Scientist: Let me set down both chains first. The target is the signal recognition particle 19 kDa protein from Thermoprotei, possibly one domain of it: MGGSKRVVVVWPQYLDLTLPRRLGRKLPKNYSVAKPTLDELVSACKELKLECVAERDAKYCRTWYLGGSGRIIIHVSDDVRKLDLLKALSNKIRELRAMSSRSLPRSER
The starting binder is a nanobody, numbered straight along the chain: QVQLVESGGGLVQAGGSLRLSCAASGFSISGDYAAWYRQAPGKEREWVAAILGSGSSTKYADSVKGRFTISRDNAKNTVYLQMNSLKPEDTAVYYCYVLDEGSYWGQGTQVTVSA

Backbone model:
Amino acid sequence: MGGSKRVVVVWPQYLDLTLPRRLGRKLPKNYSVAKPTLDELVSACKELKLECVAERDAKYCRTWYLGGSGRIIIHVSDDVRKLDLLKALSNKIRELRAMSSRSLPRSER
Amino acid sequence: QVQLVESGGGLVQAGGSLRLSCAASGFSISGDYAAWYRQAPGKEREWVAAILGSGSSTKYADSVKGRFTISRDNAKNTVYLQMNSLKPEDTAVYYCYVLDEGSYWGQGTQVTVSA
Repeated sequence: MGGSKRVVVVWPQYLDLTLPRRLGRKLPKNYSVAKPTLDELVSACKELKLECVAERDAKYCRTWYLGGSGRIIIHVSDDVRKLDLLKALSNKIRELRAMSSRSLPRSER
Repeated sequence: QVQLVESGGGLVQAGGSLRLSCAASGFSISGDYAAWYRQAPGKEREWVAAILGSGSSTKYADSVKGRFTISRDNAKNTVYLQMNSLKPEDTAVYYCYVLDEGSYWGQGTQVTVSA
């Protein structure tokens, strides 16, 4: 299959509102989410219909001492800018978090 | 004040074509993830097509692959869905979806395909 031109590695730290840029955050805080997990990245990738593979044992170099976070490997065409991809993933995580916090109607007590 | 306004729906005979437009205002959609969803009567909303980047990173649901094309025109701040070889089962309300600082949906445009 032609068309896919490059691979982008995405670490949860890239989107993490709670980290300073020097520890790996790549997005402005207004596009970031607090403590995104690998599972959330995987879910976001699936919902965006992106071709991705999770590497659960990977450790990010700037925060390896806090334990491994894993990473995802995403195949995109060459015209997709890394920043746009990161924004899409982060915003999808926000949406998925908002949807999971919407509880079923509760019975009156 | 962010808005997405769909247009281009209507009644068309099977085998015909329509082009849907989704015009964004209040923000630039350049590079954003955008998608089309549809909802037929009595069914759940389903994903149809998506675009990320300037135009070559696209994906399609199997049911529309080869017949529908999603595209964008950044100068017009607009996303399109070209629908060819339409079938009665394509009848639905079509919704535009854009991810930027939030999730934004249009109000929908009706597409009706008669046999």
Where do they meet?

Colleague: On a mostly helical face of the target. Its helices supply N30, Y31, E47, L48, D84, L85, A88, N91, K92, R94 and E95; loops add K49, L50, D79 and V80, and a strand adds S77. From the binder, Y33 in CDR1 rests against L48. In CDR2, L52 covers V80 and L85, S54, G55 and S56 hydrogen-bond to D79, and K59 lies on K49, as does framework W47. In CDR3, Y97 and S103 reach E95, L99 sits on N91 and K92, D100 bonds to N91, and E101 meets N30, Y31 and R94. The structures are modelled, and each effect we discuss is read from a structure prediction model's score for the interface, not from a measurement.

Scientist: The first candidate carries D100I and E101G. In the parent, D100's backbone hydrogen-bonds to target N91, while E101 hydrogen-bonds to N30, rests against Y31 and bonds to R94 through its backbone. What happens?

Colleague: The pair is predicted to be deleterious, so the parent stays. I100 only grazes N91, and G101 has slight contact with N91 and R94. Glycine has no side chain to reach Y31, which probably contributes, but the two edits aren't separated.

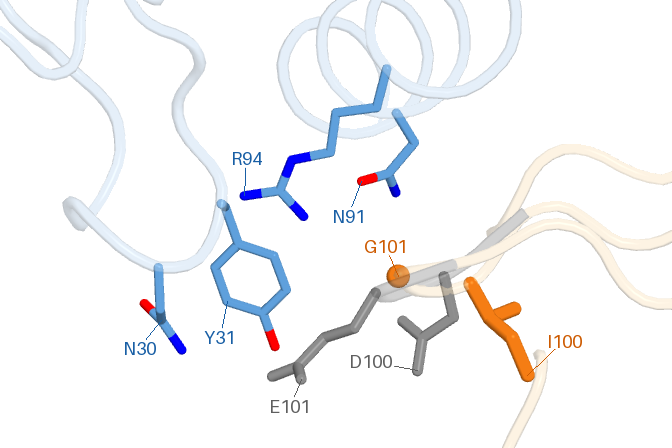
E101G and D100I near target residues N30, Y31, N91 and R94, with old side chains in gray, new ones in orange and the target's in blue. Here and below, any dashes link polar atoms that lie close in one sampled model; the text follows the consensus of the predictions, so the two can differ.

Scientist: Next, L99F with E101Q. L99 sits on target N91 and K92; E101 has the contacts you just described.

Colleague: This candidate is a much poorer predicted binder, and the parent is kept. The model settles on no reliable placement, so there are no new contacts to read. The larger phenylalanine may not fit where leucine did, but this candidate alone can't say which edit is at fault.

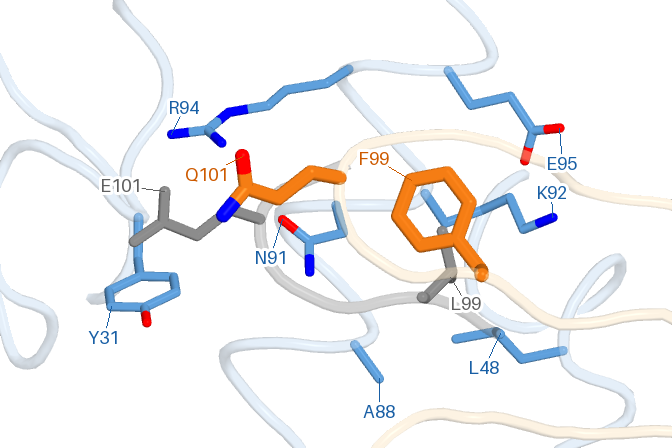
L99F and E101Q, with target residues including Y31, N91, K92 and R94.

Scientist: And E101Y by itself? It gives up a negative charge for an aromatic ring.

Colleague: It is predicted to be neutral, so the parent doesn't change. Y101 loses the hydrogen bond to N30 but lies against both N30 and Y31, and its backbone still bonds to R94. The ring's added contact plausibly offsets the lost bond.

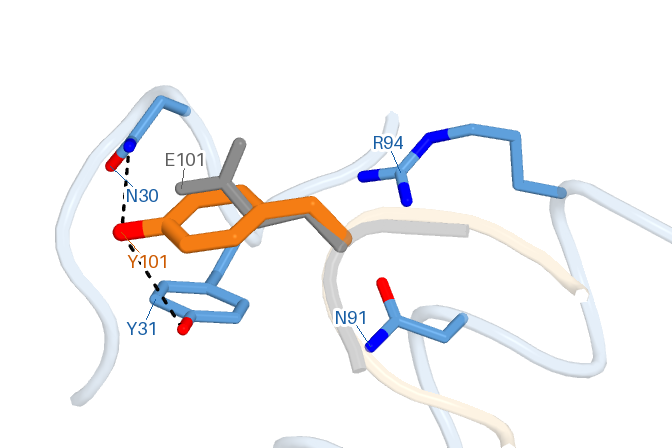
E101Y beside target residues N30, Y31, N91 and R94.

Scientist: Then G53A plus S103R. G53 makes only slight contact with target D79 and V80, while S103 hydrogen-bonds to E95 and rests on it.

Colleague: By the model, this one is far less likely to bind, and the parent stands. The binder has no dependable position. Arginine is much bulkier than serine, which may disturb the contact at E95, though G53A could also contribute.

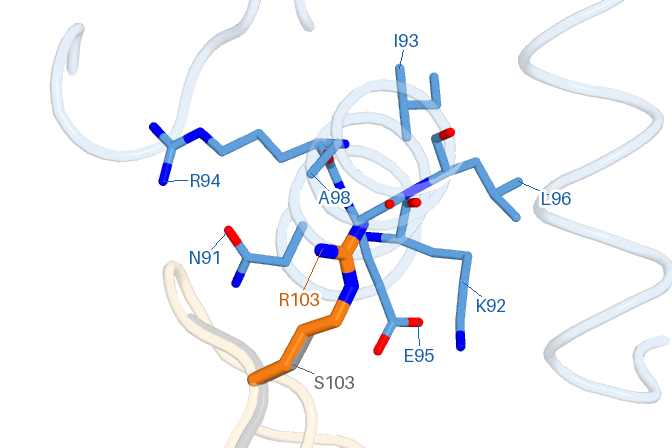
S103R laid onto the parent's pose, near target residues K92, R94 and E95.

Scientist: Y33F looks small: it removes one hydroxyl from a residue resting against target L48.

Colleague: It is predicted to destabilize the complex severely, and the parent remains. No trustworthy pose comes back. The parent's listed contact, simple packing, doesn't explain so large an effect; perhaps the ring needs a polar group here.

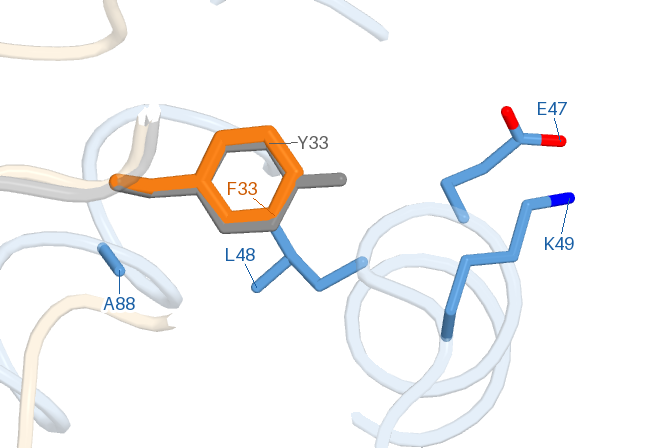
Y33F laid onto the parent's pose, near target residues E47, L48, K49 and A88.

Scientist: What about L52K with S56N? L52 covers target V80 and L85; S56 hydrogen-bonds to S77 and D79.

Colleague: That candidate comes out far behind in the prediction, so we keep the parent. Its placement is unresolved. A charged lysine is a poor match for the greasy V80 and L85, a likely part of the trouble, but S56N changes a second contact at the same time.

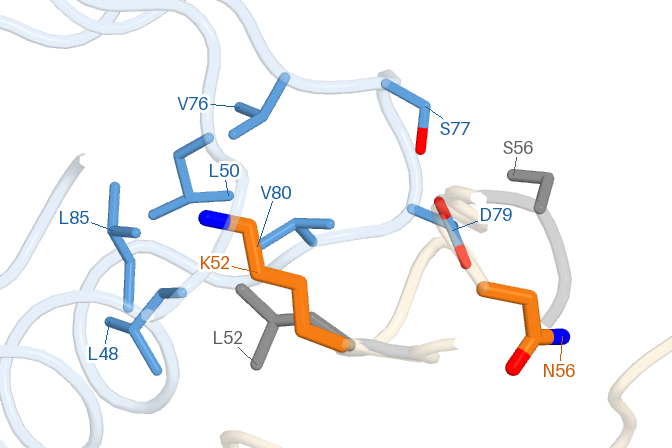
L52K and S56N laid onto the parent's pose, near target residues S77, D79, V80 and L85.

Scientist: Y97A is a single edit. Y97 hydrogen-bonds to target K92 and E95 and also rests against E95.

Colleague: It is predicted to be strongly deleterious, and the parent holds. The model loses its confidence in the pose. Alanine can offer neither the ring nor the side-chain hydrogen bonds, which probably accounts for the drop.

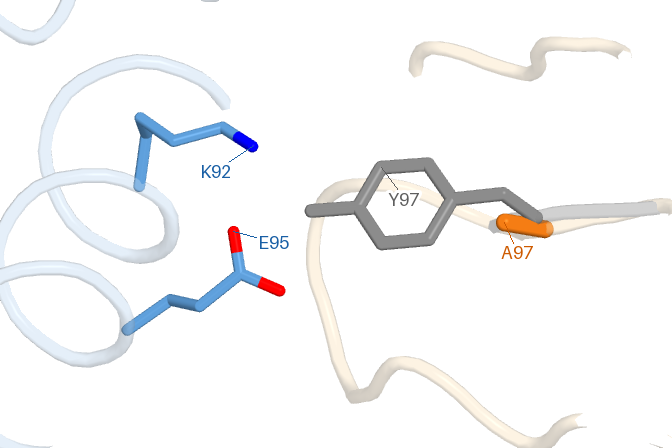
Y97A laid onto the parent's pose, near target residues K92 and E95.

Scientist: D100I returns, now with E101N. The old contacts are the same: D100 to target N91, and E101 to N30, Y31 and R94.

Colleague: The candidate is a poorer predicted binder, and the parent is retained. I100 keeps the backbone bond to N91, but N101 just brushes N91 and R94. Elsewhere, S56 gains a backbone bond to S77, and Y97 no longer rests against E95. Asparagine is shorter than glutamate, so losing Y31 is a plausible cause, with D100I still a possible contributor.

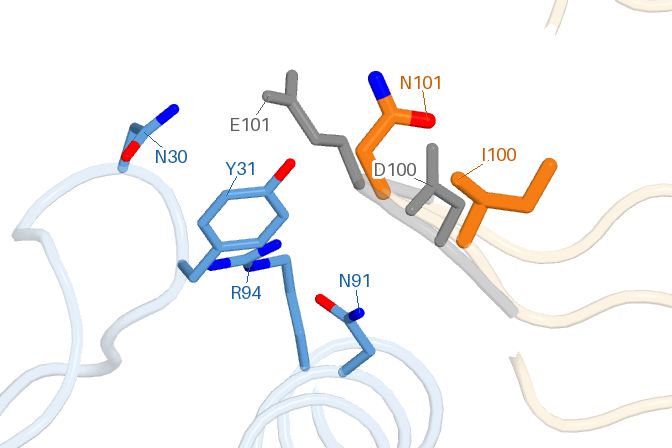
E101N and D100I near target residues N30, Y31, N91 and R94.

Scientist: Now S30T and L52F together. S30 has slight contact with target D84, and L52 covers V80 and L85.

Colleague: The prediction barely moves: neutral, with no new parent. T30 has no steady contact, while F52 spreads over V80, D84, L85 and A88. The larger aromatic side chain evidently fits, but its wider contact brings no predicted gain in this pairing.

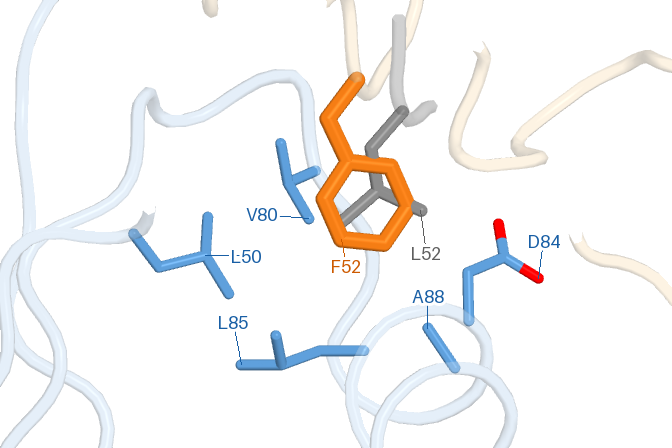
L52F near target residues L50, V80, D84, L85 and A88.

Scientist: Back to position 33, with Y33P. The tyrosine still rests against target L48.

Colleague: Much less likely to bind, by the model; the parent stays in place. Again the pose can't be trusted. Proline has no aromatic ring to lay on L48, and it is also rigid, so either property could hurt.

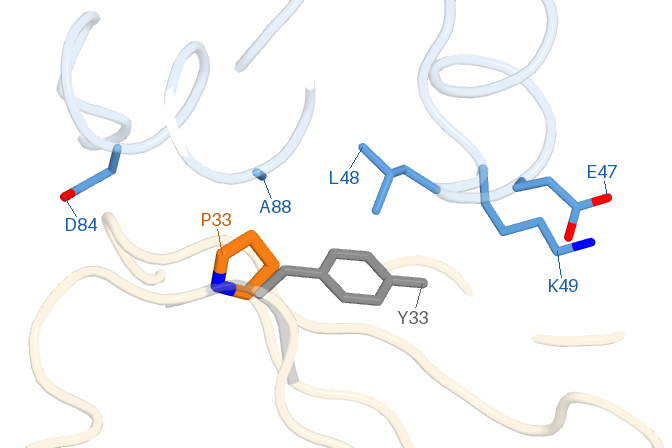
Y33P laid onto the parent's pose, near target residues E47, L48, K49, D84 and A88.

Scientist: L99F with E101R, then. L99 sits on target N91 and K92, and E101 contacts N30, Y31 and R94.

Colleague: This is predicted to be highly deleterious, leaving the parent as it was. No reliable contacts emerge. Arginine would bring a positive charge close to the target's own R94, a possible source of repulsion, but L99F is present too.

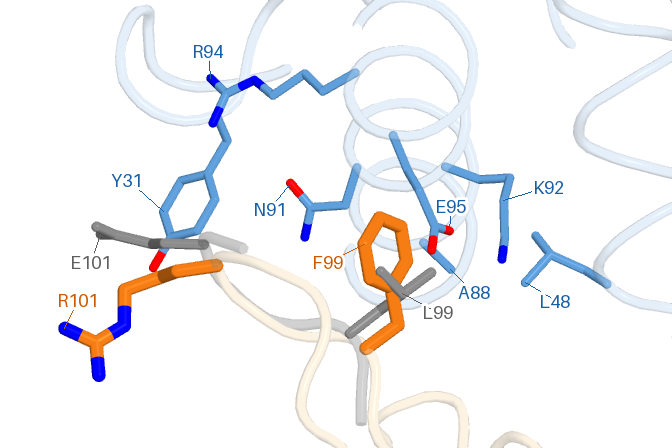
L99F and E101R, with target residues including Y31, N91, K92 and R94.

Scientist: G31T and S57R both sit at the edge. G31 has slight contact with target D84, and S57 has slight contact with S77, D79 and V80.

Colleague: Even so, the candidate falls far behind in the prediction, and the parent is unchanged. The model gives no secure placement. Such light contacts don't explain the size of the loss; both edits add bulk, which may matter.

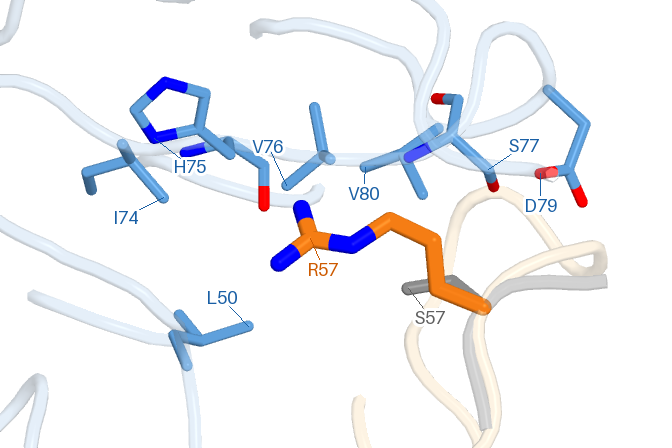
S57R laid onto the parent's pose, near target residues S77, D79 and V80.

Scientist: Next come K59Q and E101Q. K59 lies on target K49, and E101 keeps its contacts with N30, Y31 and R94.

Colleague: This pair comes out ahead in the prediction and becomes the new parent. Q59 still lies on K49. Q101 rests against Y31, and its backbone bonds to N91 and R94. Some contacts go: a backbone bond from S54 to D79, Y97's packing against E95, and D100's bond to N91. Replacing K59 removes a positive charge facing the positive K49, which may help, but the edits aren't tested apart.

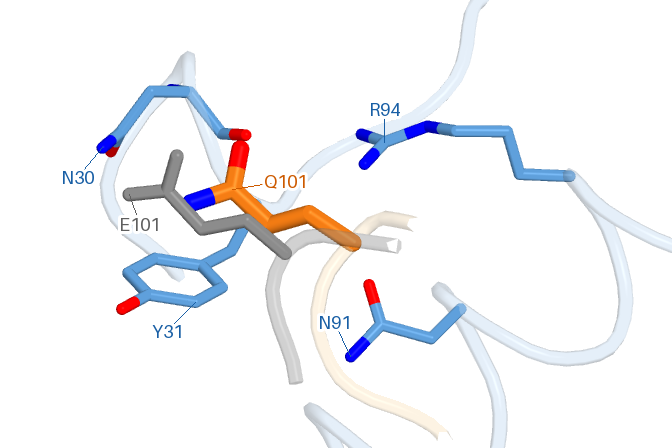
E101Q near target residues N30, Y31, N91 and R94.

Scientist: On that new parent, Y33W. Y33 is still resting against target L48.

Colleague: It is predicted to be beneficial, and the parent now carries W33 as well. W33 stays against L48 and adds a side-chain hydrogen bond to that residue's backbone, while S103 stops resting on E95. A large aromatic side chain that can also hydrogen-bond seems to suit this spot.

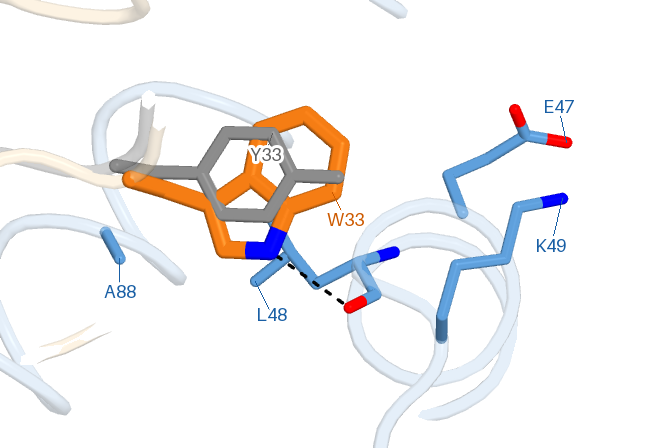
Y33W near target residues E47, L48, K49 and A88.

Scientist: S56G with L99F? S56 hydrogen-bonds to target D79 through both backbone and side chain; L99 sits on N91 and K92.

Colleague: The candidate is a far poorer predicted binder, so the parent with W33 continues. Its pose is unreliable. Glycine removes the side-chain bond to D79, a probable cost, but the effect of L99F can't be subtracted.

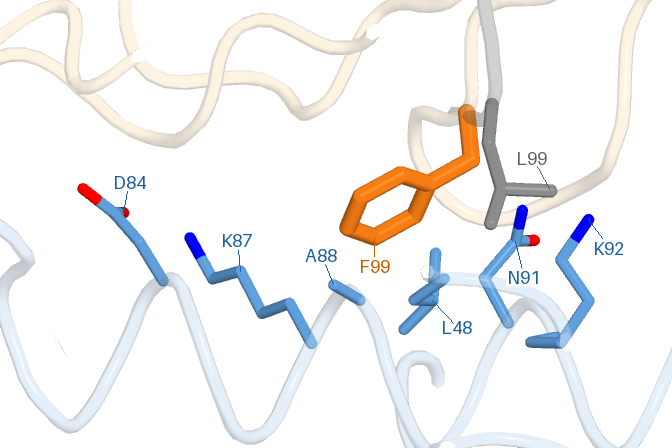
L99F near target residues L48, D84, K87, A88, N91 and K92.

Scientist: And D32L with L52F? D32 has no steady contact with the target, and L52 covers V80 and L85.

Colleague: Together they are predicted to stabilize the complex, and both pass into the parent. L32 still makes no steady contact. F52 reaches V80, D84, L85 and A88; S54 gains backbone bonds to D79, and L99 now touches A88, while Q101 loses its backbone bond to N91. The broader hydrophobic contact may help, but F52 made the same contacts in the neutral candidate with S30T, so it can't be given the credit alone.

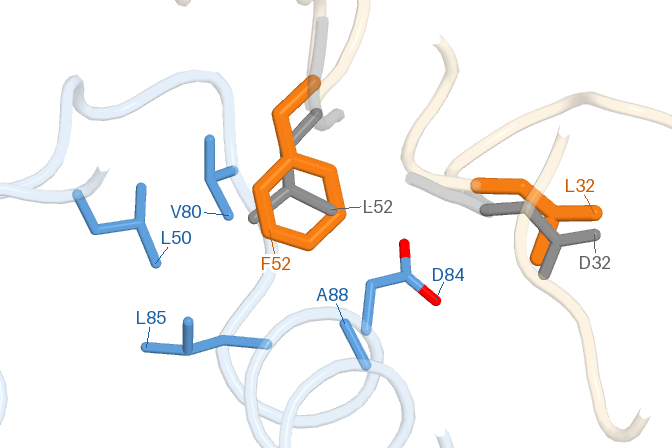
L52F and D32L, with target residues L50, V80, D84, L85 and A88.

Scientist: So where does the parent finish?

Colleague: With D32L, Y33W, L52F, K59Q and E101Q. It is the best design overall and a much better predicted binder than the start: QVQLVESGGGLVQAGGSLRLSCAASGFSISGLWAAWYRQAPGKEREWVAAIFGSGSSTQYADSVKGRFTISRDNAKNTVYLQMNSLKPEDTAVYYCYVLDQGSYWGQGTQVTVSA

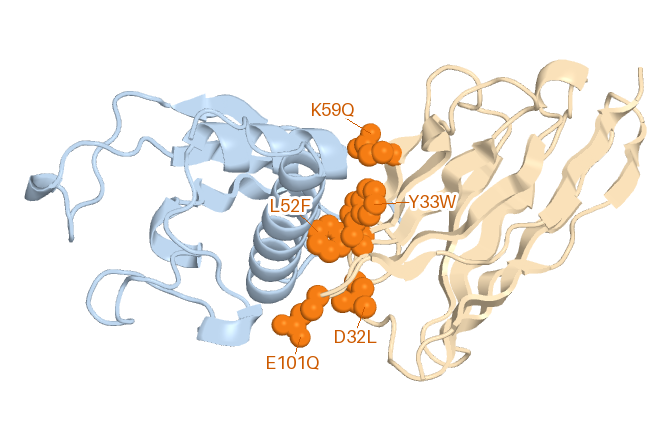
The whole final complex, with the target in pale blue, the binder in pale orange and the side chains that differ from the start as orange spheres.

Scientist: What does this target want from a binder?

Colleague: The predictions favor an aromatic side chain with a polar group at position 33, against the target's L48: tyrosine serves and tryptophan does better, while phenylalanine and proline fail. At 52 they favor a hydrophobic side chain over V80 and L85, either leucine or phenylalanine; lysine failed, though alongside S56N.

Scientist: And in CDR3?

Colleague: Keep Y97 for K92 and E95, since alanine alone is costly. Keep L99 too: L99F appears only in failing pairs, and one partner, E101Q, later did well with K59Q, so suspicion falls on the phenylalanine without proof. At 101, choose a side chain that reaches Y31, such as glutamate, tyrosine or glutamine. Glycine and asparagine lost that contact, although D100I accompanied both.

Scientist: What about the rest?

Colleague: Keep small, polar S54 and S56 beside D79, and S103 beside E95. Opposite K49, neutral glutamine at 59 is a reasonable choice, though it was tested only with E101Q. Be wary of added bulk at 31, 53, 57 and 103; those edits failed in pairs, so the individual culprits remain unknown.